Interviewer: This site on a family 4 glycosyltransferase from Gammaproteobacteria mixes greasy helical surfaces with lysines and arginines. How does a binder cover the one while accommodating the other?

The target sequence is: MVYVNARFLTQELTGVQRFAEQLALSLSNIRNDLVFVAPNNIVRKSVANKLNVEVLGKKRGHFWEQVELPFFLKKHNNPLLLNLCSTAPILYKNQIVTHHDVTYKRYPESFSRKFNLLYGVLVPLMLKNSHRLLTVSEFSKREIIDVYKISESKVSIVYNATDGKFRSSGEGEYKNKYLLAVSSPNFHKNFHGMIEAFIKLNDSNCKLKVIGKTATSFAVQDYSKLMKNSANIEFLGRVDDEELINLYRGALAFVFPSFYEGFGIPPLEAQACGCPVISSNTASMPEVLGNSVIYFSPDNTDMMAECMRRIISDSSLRNSLIDAGEENVKRFSWDASAMKISSILDELVGYR

The starting minibinder, of 82 residues, is: DDYDEDFLDGDNPFYNDPALQEKIGQDLAAFLSNLFGKDKDQEKMQELAENDPEVKSNKMFRFLEKARELEEEIYADENDDV

In silico complex, binder last:
Amino acid sequence: MVYVNARFLTQELTGVQRFAEQLALSLSNIRNDLVFVAPNNIVRKSVANKLNVEVLGKKRGHFWEQVELPFFLKKHNNPLLLNLCSTAPILYKNQIVTHHDVTYKRYPESFSRKFNLLYGVLVPLMLKNSHRLLTVSEFSKREIIDVYKISESKVSIVYNATDGKFRSSGEGEYKNKYLLAVSSPNFHKNFHGMIEAFIKLNDSNCKLKVIGKTATSFAVQDYSKLMKNSANIEFLGRVDDEELINLYRGALAFVFPSFYEGFGIPPLEAQACGCPVISSNTASMPEVLGNSVIYFSPDNTDMMAECMRRIISDSSLRNSLIDAGEENVKRFSWDASAMKISSILDELVGYR
Amino acid sequence: DDYDEDFLDGDNPFYNDPALQEKIGQDLAAFLSNLFGKDKDQEKMQELAENDPEVKSNKMFRFLEKARELEEEIYADENDDV
């Protein structure tokens, strides 16, 4: 019998919560020995019903996870605990923990000081007090080992996947003359470098459509200087998933310029929608994207601008990247990742 | 003691210091170990956490309660559609 920490069902759906939820659902379809447990403040009620979640304890959050959960498990003869989200009980040894990446160690300025302190305290302890760590890429595995000095044999890779709603329309997509990108105030996302490259491109016939929250006052001030010289940049703000799918489908390409990513879901979402991708060549991107994209060095804005020019002007290149992207997305599925976790569970069942 | 009781509330210039983080982690582990040692009954453990003045005034208990609030704050900032 394996217990699954389902506290992620009490939180809003973000990248790490989506990973945990999708894997929990896929695991529940292939195993009959899972017991999902959560505190009393579940917000993902439909998923909790599908998983037959058992509510335990009276507290919430980290007190529930660090005190009530391990206390309950000890009274139940120390069963194997699966943690699919960012944190785990630090005083429970018979567990599998998950950690997506160490971006907060490499780019601490992109995270709140309190977040960095919290994770700097909890993460080392939960990693040492576990049988196995799950992470999302070989790149993240190397980074976690470098930062936290844990044994390589302790780390297993379980890939992300895309949501099935991201897909092309089934017949070739009608393309419009725009590139698509995401706005971010975080330095490691390199939005500033991408804007600089687009201005260098100086193509009066191609728009840059930017989705996401408008840049912070600092980012707006920086981009105001750059945007004084370009009328072809359109800020769309936040969009829902249906609008996002349509934007991917209609774009000449999606530009993914990050310095650092643990996995990088947006390029795969674009590829699933029949959108070519040009991407930075660092971090996890070569591993996740392989030969399915055109690469640039993220700190070389001339190279990035040239990649933009090529993708705008060469429809044969775009078509080959669409085909390669479709094949690349098939490398990743929640069911395949769940089968890998299921194998790890079989290996570790019976530890105490 | 290498830090004050309000270490999560203040503007601490050493919040990324590995030595500080390790010390806080040791204190948290000690607090949790001591709490578990007081009673093996889950209902009494919950009652102690809610009602015992020494438990509630401990800075590691406040750390756990503050961590919940902080996680909600971070979650709201990271909830980007893309």

Designer: We can compare variants, each against the best design so far, the incumbent. Every structure and binding effect here is a computer prediction, with nothing measured.

Interviewer: Would the binder mutation E50K be worth keeping?

Designer: No, predicted binding declines. Glu50, on the binder's second helix, grazes target Lys58 and Lys59. The variant has no reliable pose, but repulsion between lysines is a plausible cause. The starting design remains the incumbent.

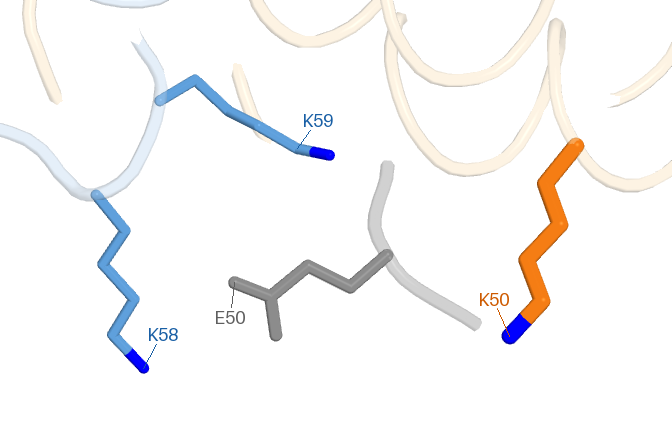
E50K on the earlier pose beside target Lys58 and Lys59, with the old side chain gray, the new one orange and target residues blue. Here and below, any dashes link polar atoms that lie close in one sampled model; some don't hold up in repeat predictions, and the text doesn't count them.

Interviewer: Is binding impaired by L32I?

Designer: Not at all, it's predicted to be enhanced. On the binder's first helix, Leu32 rests against target Gln66, Ile90 and Leu91. Isoleucine keeps those and adds Val67, while binder Leu35 gains target Phe63. Branching nearer the backbone seems to fit this largely hydrophobic patch better. Ile32 is carried forward.

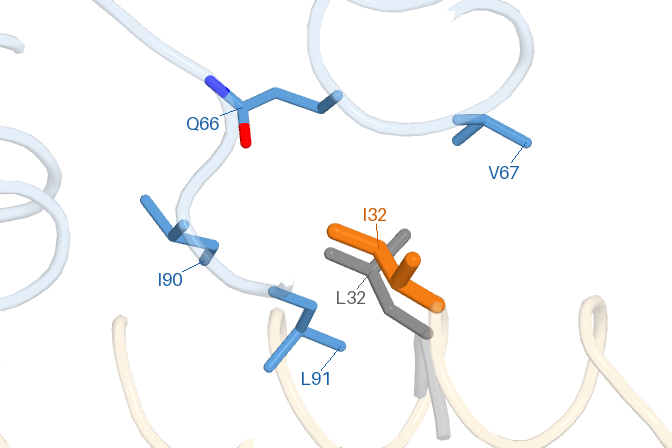
L32I among target Gln66, Val67, Ile90 and Leu91.

Interviewer: What is the net effect of Q46K with R68H?

Designer: A large predicted loss, with no dependable pose. Binder Gln46 lies against target Lys58 and hydrogen-bonds to Glu68, while binder Arg68 meets target Arg60 and Gly61. The new lysine may repel Lys58, but either mutation could be responsible.

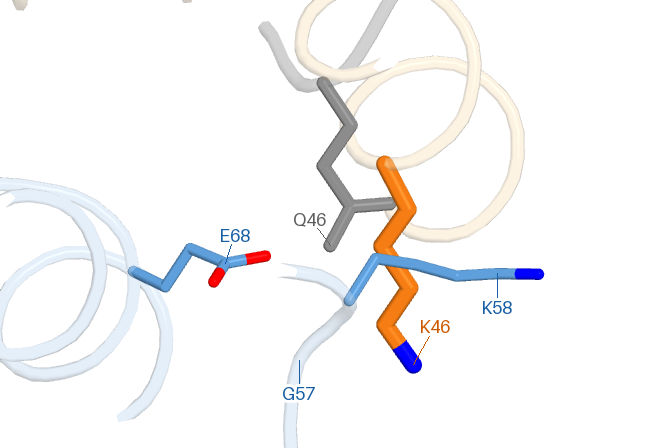
Q46K near target Gly57, Lys58 and Glu68.

Interviewer: Is G25L with N79Q enhancing, neutral or detrimental?

Designer: Strongly detrimental in the model, and the placement becomes uncertain. Binder Gly25 skims target Val121 and Leu125, where leucine may lack room. Binder Asn79 hydrogen-bonds to target Thr14, which a longer amide might overshoot.

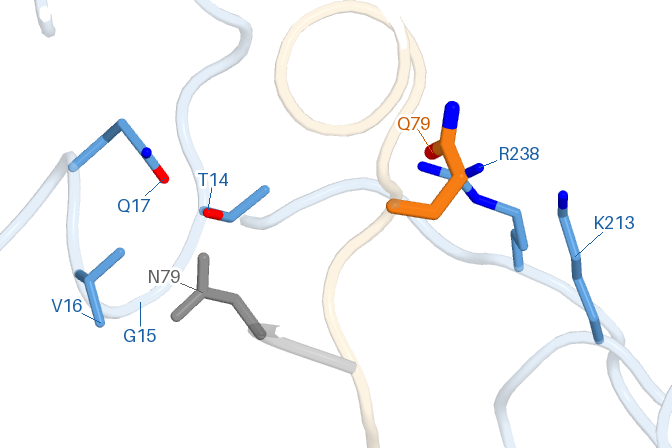
N79Q on the earlier pose, near target Thr14, Gly15 and Val16.

Interviewer: Does F63V with R68L do anything at all?

Designer: Yes, it sharply weakens predicted binding, and no clear pose emerges. On the binder's fourth helix, Phe63 covers target Leu118 and Val121, which valine probably cannot reach. Replacing binder Arg68 beside target Arg60 and Gly61 may also contribute.

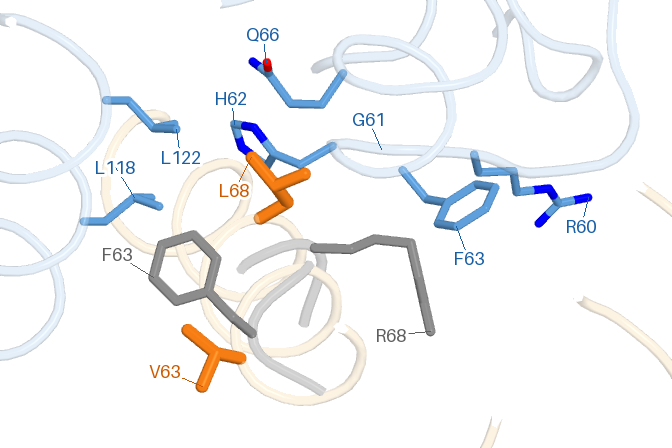
R68L and F63V on the earlier pose, with target Arg60, Gly61 and Leu118.

Interviewer: So if I introduce F63L and A67L, does binding go down?

Designer: Yes, computed binding drops steeply. Binder Leu63 loses the ring's hold on target Leu118 and Val121. Binder Leu67 keeps alanine's contacts with target His62 and Leu118 and adds Leu122, yet other contacts slip. Bulk at one position apparently cannot replace the ring at the other.

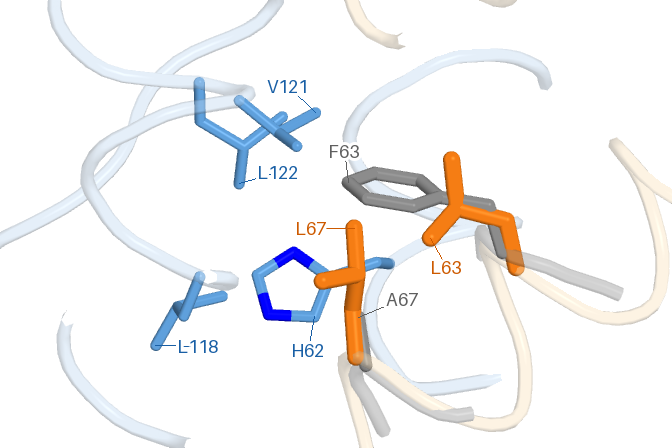
A67L and F63L with target His62, Leu118, Val121 and Leu122.

Interviewer: Would L64G be worth adopting?

Designer: No, predicted binding falls a long way, leaving no trustworthy pose. Binder Leu64 nestles against target His62, Phe63 and Gln66. Glycine removes that side chain and may also loosen the helix.

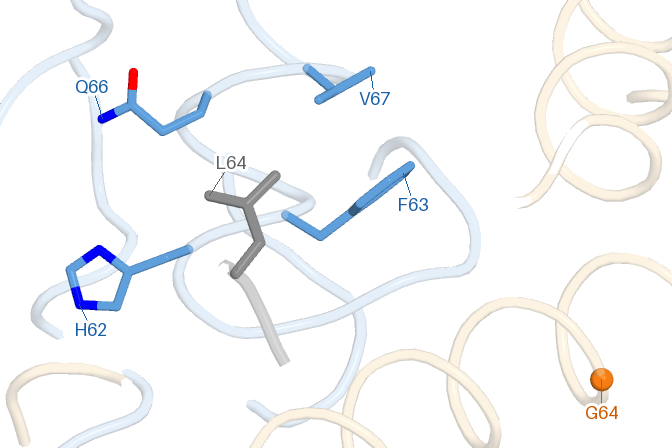
L64G on the earlier pose, facing target His62, Phe63, Gln66 and Val67.

Interviewer: Is binding impaired by E50M with L64Q?

Designer: Yes, severely, by prediction, and the pose is unresolved. Binder Glu50 only brushes target Lys59, so I suspect Gln64, which puts a polar amide where leucine meets the target's His62 and Phe63 rings. This round cannot separate the two.

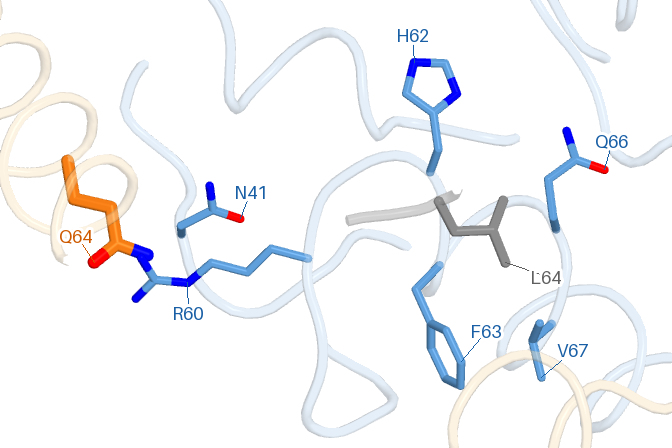
L64Q on the earlier pose, near target His62, Phe63 and Gln66.

Interviewer: What is the net result of A29Y with A67K?

Designer: A heavy loss in modelled binding, without a settled pose. Binder Ala29 touches target Leu91, and binder Ala67 sits against target His62 and Leu118. Both replacements may crowd these spots, and lysine could bury a charge.

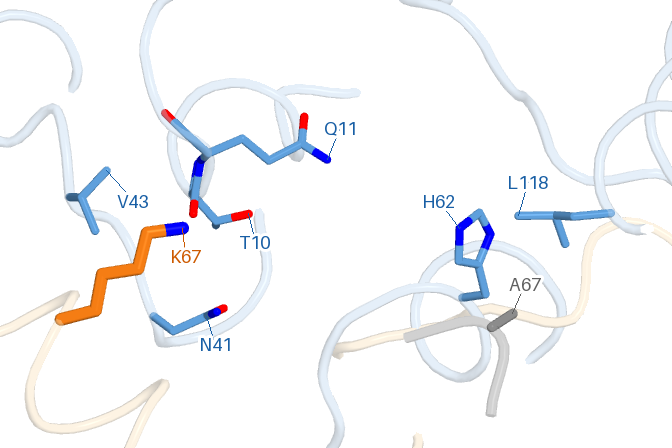
A67K on the earlier pose, with target Gln11, His62 and Leu118.

Interviewer: How would you classify I32V?

Designer: Very detrimental to predicted affinity. Valine keeps target Val67 and Leu91 but loses Gln66 and Ile90, and the binder shifts. Valine branches just as isoleucine does, so this position seems to need reach as well as shape.

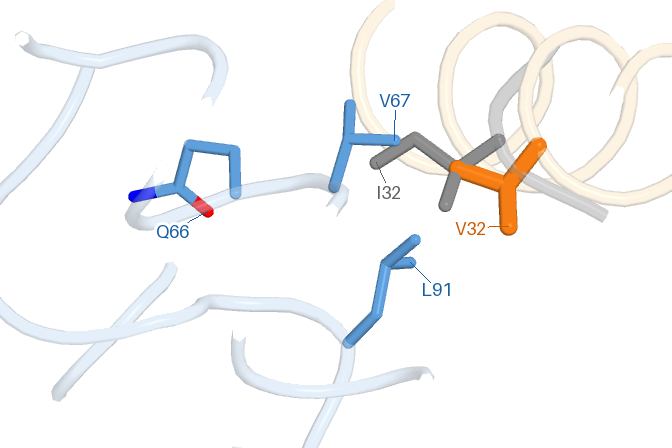
I32V with target Gln66, Val67 and Leu91, the old binder laid onto the new pose.

Interviewer: Does E71Q with Y75L change anything?

Designer: Yes, expected binding weakens greatly, with no convincing pose. Binder Glu71 forms a salt bridge with target Arg7 and hydrogen-bonds to Gln11 and His62, whereas binder Tyr75 only skirts target Gln11 and its surroundings. Losing the charge is the likelier cause, though it isn't isolated.

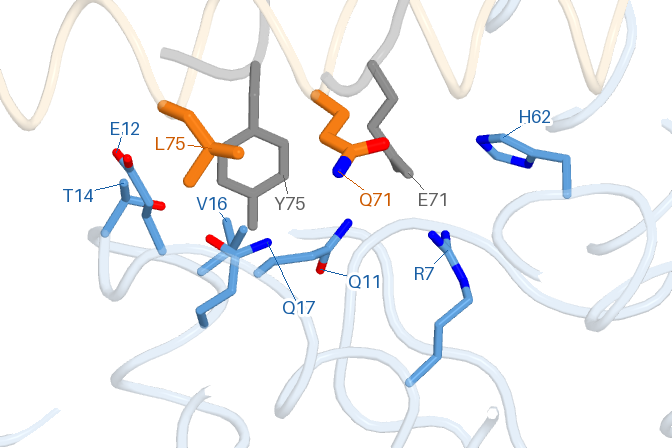
E71Q and Y75L on the earlier pose, near target Arg7, Gln11 and His62.

Interviewer: If I introduce G25N and D80E, does binding drop?

Designer: Yes, the predicted drop is large, and the pose is in doubt. Binder Gly25 lightly touches target Val121 and Leu125, as binder Asp80 does target Ser184 and Lys189. Such faint contacts explain little, though crowding at position 25 would fit both rounds that alter it.

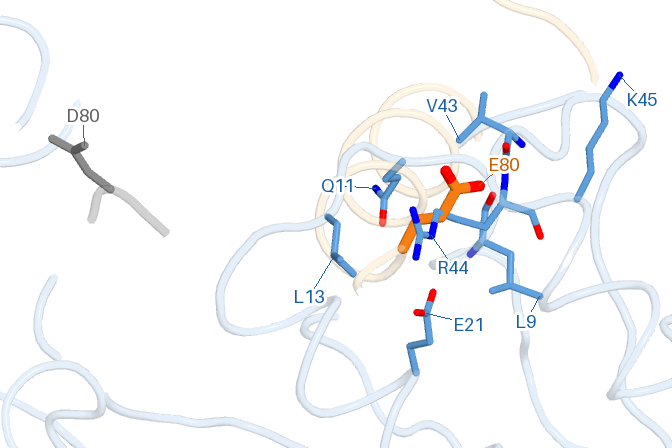
D80E on the earlier pose, with target Leu9, Gln11, Leu13 and Arg44.

Interviewer: Would R68D with V82Y be worth keeping?

Designer: Yes, predicted binding improves. Binder Asp68 gives up arginine's contact with target Arg60, keeps Gly61 and hydrogen-bonds to the His62 backbone. An acid plausibly suits that positively charged stretch. At the binder's tip, Val82 touches target Ile211 and Leu244. Tyrosine keeps Leu244, hydrogen-bonds to Glu269 and pairs backbone to backbone with Val239. Both mutations join Ile32 in the incumbent.

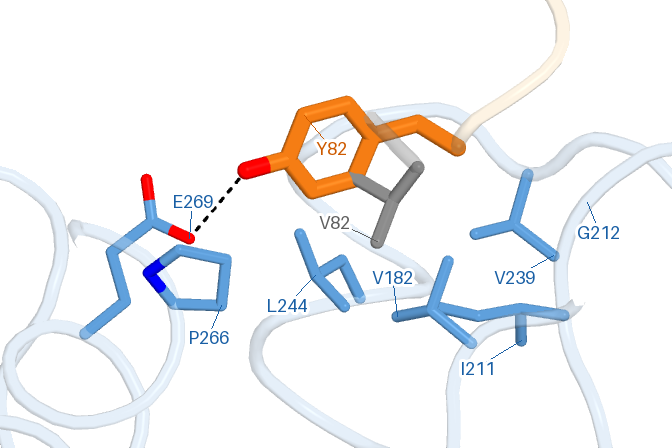
V82Y among target Ile211, Val239, Leu244 and Glu269.

Interviewer: Do A29G and L70S impair binding?

Designer: Yes, it's predicted to suffer. Binder Gly29 scarcely reaches target Leu91, which alanine contacts. Binder Leu70 spans target Lys114, Phe115 and Leu118, but serine retains only Lys114. Lost hydrophobic cover probably matters, and binder Asp11 also loses its salt bridge to target Arg113.

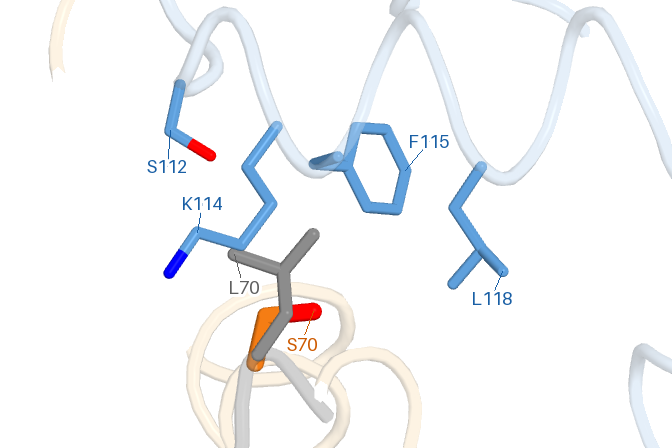
L70S near target Lys114, Phe115 and Leu118.

Interviewer: What is the net effect of Y82I?

Designer: Essentially none on computed binding. Isoleucine loses the hydrogen bonds to target Val239 and Glu269 and merely grazes Leu244. Those bonds therefore look dispensable, hinting that binder Asp68 matters more in the earlier pair. The incumbent keeps Tyr82.

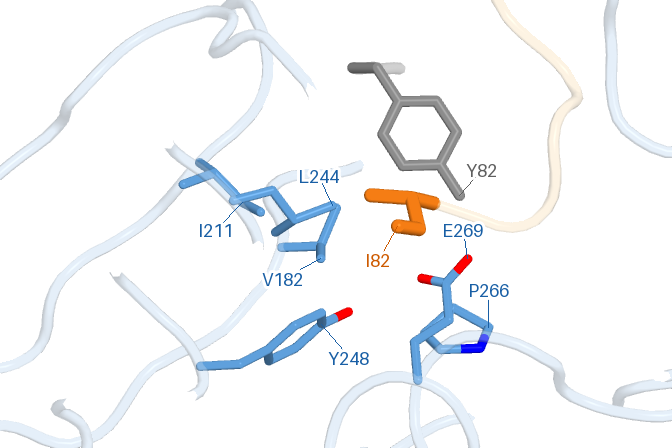
Y82I near target Val182, Leu244 and Glu269, the old binder laid onto the new pose.

Interviewer: Is D41Q enhancing, neutral or detrimental?

Designer: Detrimental, as modelled. Asp41, in a binder loop, hardly touches target Phe71, and glutamine only brushes Phe71 and Lys75, so local contacts don't explain it. Farther off, some contacts form, but binder Leu8 loses its backbone hydrogen bond to target Lys114, and binder Asp11 its bridge to target Arg113.

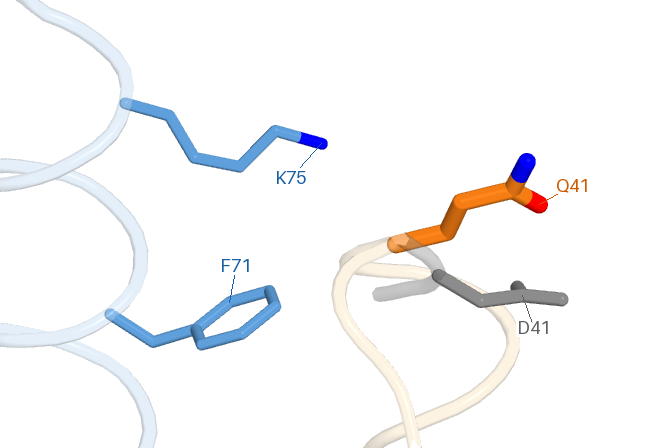
D41Q beside target Phe71 and Lys75.

Interviewer: Does D39A with M45L do anything to binding?

Designer: Yes, it's predicted to strengthen it. The binder's loop residue Asp39 has no lasting contact, whereas alanine settles against target Phe71. Binder Leu45 keeps methionine's contacts with target Val67, Glu68 and Phe71. A less polar surface around that ring may help, but the credit belongs to the pair, and both are kept.

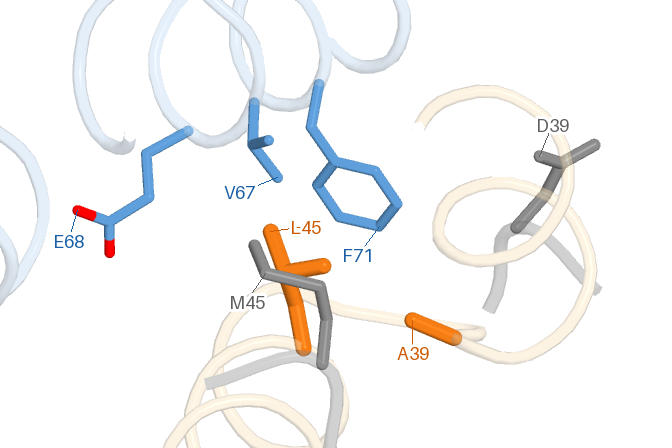
M45L and D39A with target Val67, Glu68 and Phe71.

Interviewer: Which design comes out best overall?

Designer: The one carrying L32I, D39A, M45L, R68D and V82Y. Its predicted binding is far better than the start's, and its interface is modelled with confidence.

Its sequence is: DDYDEDFLDGDNPFYNDPALQEKIGQDLAAFISNLFGKAKDQEKLQELAENDPEVKSNKMFRFLEKADELEEEIYADENDDY

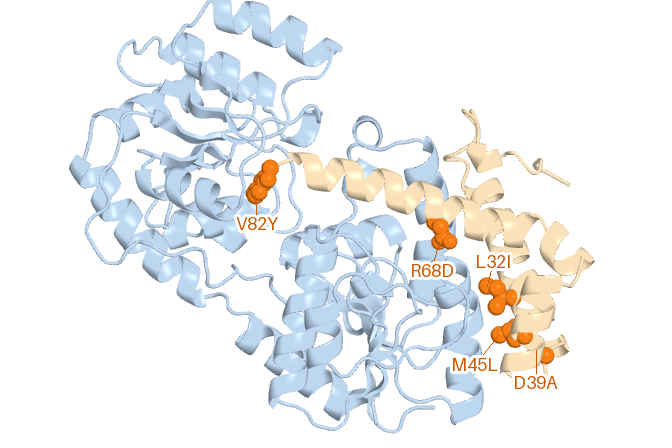
The final complex, target pale blue and binder pale orange, with side chains that differ from the start as orange spheres.

Interviewer: So what does this target want from a binder?

Designer: The predictions favor closely fitted hydrophobic side chains: binder Ile32 against target Val67, Ile90 and Leu91, and binder Leu64 against target His62 and Phe63. Paired mutations also support binder Phe63 and Leu70 over target Leu118, and binder Ala39 and Leu45 around target Phe71. Acids are favored near the target's basic residues, with binder Glu50 by Lys59, Asp68 by the Arg60 loop and Glu71 on Arg7. Binder position 82 accepts tyrosine or isoleucine.

They argue against lysine at binder position 50, glutamine at 41, and trimming 32 or 64. Less certainly, because those mutations come in pairs, they disfavor enlarging 25, 29 or 67 and removing the charge at 71.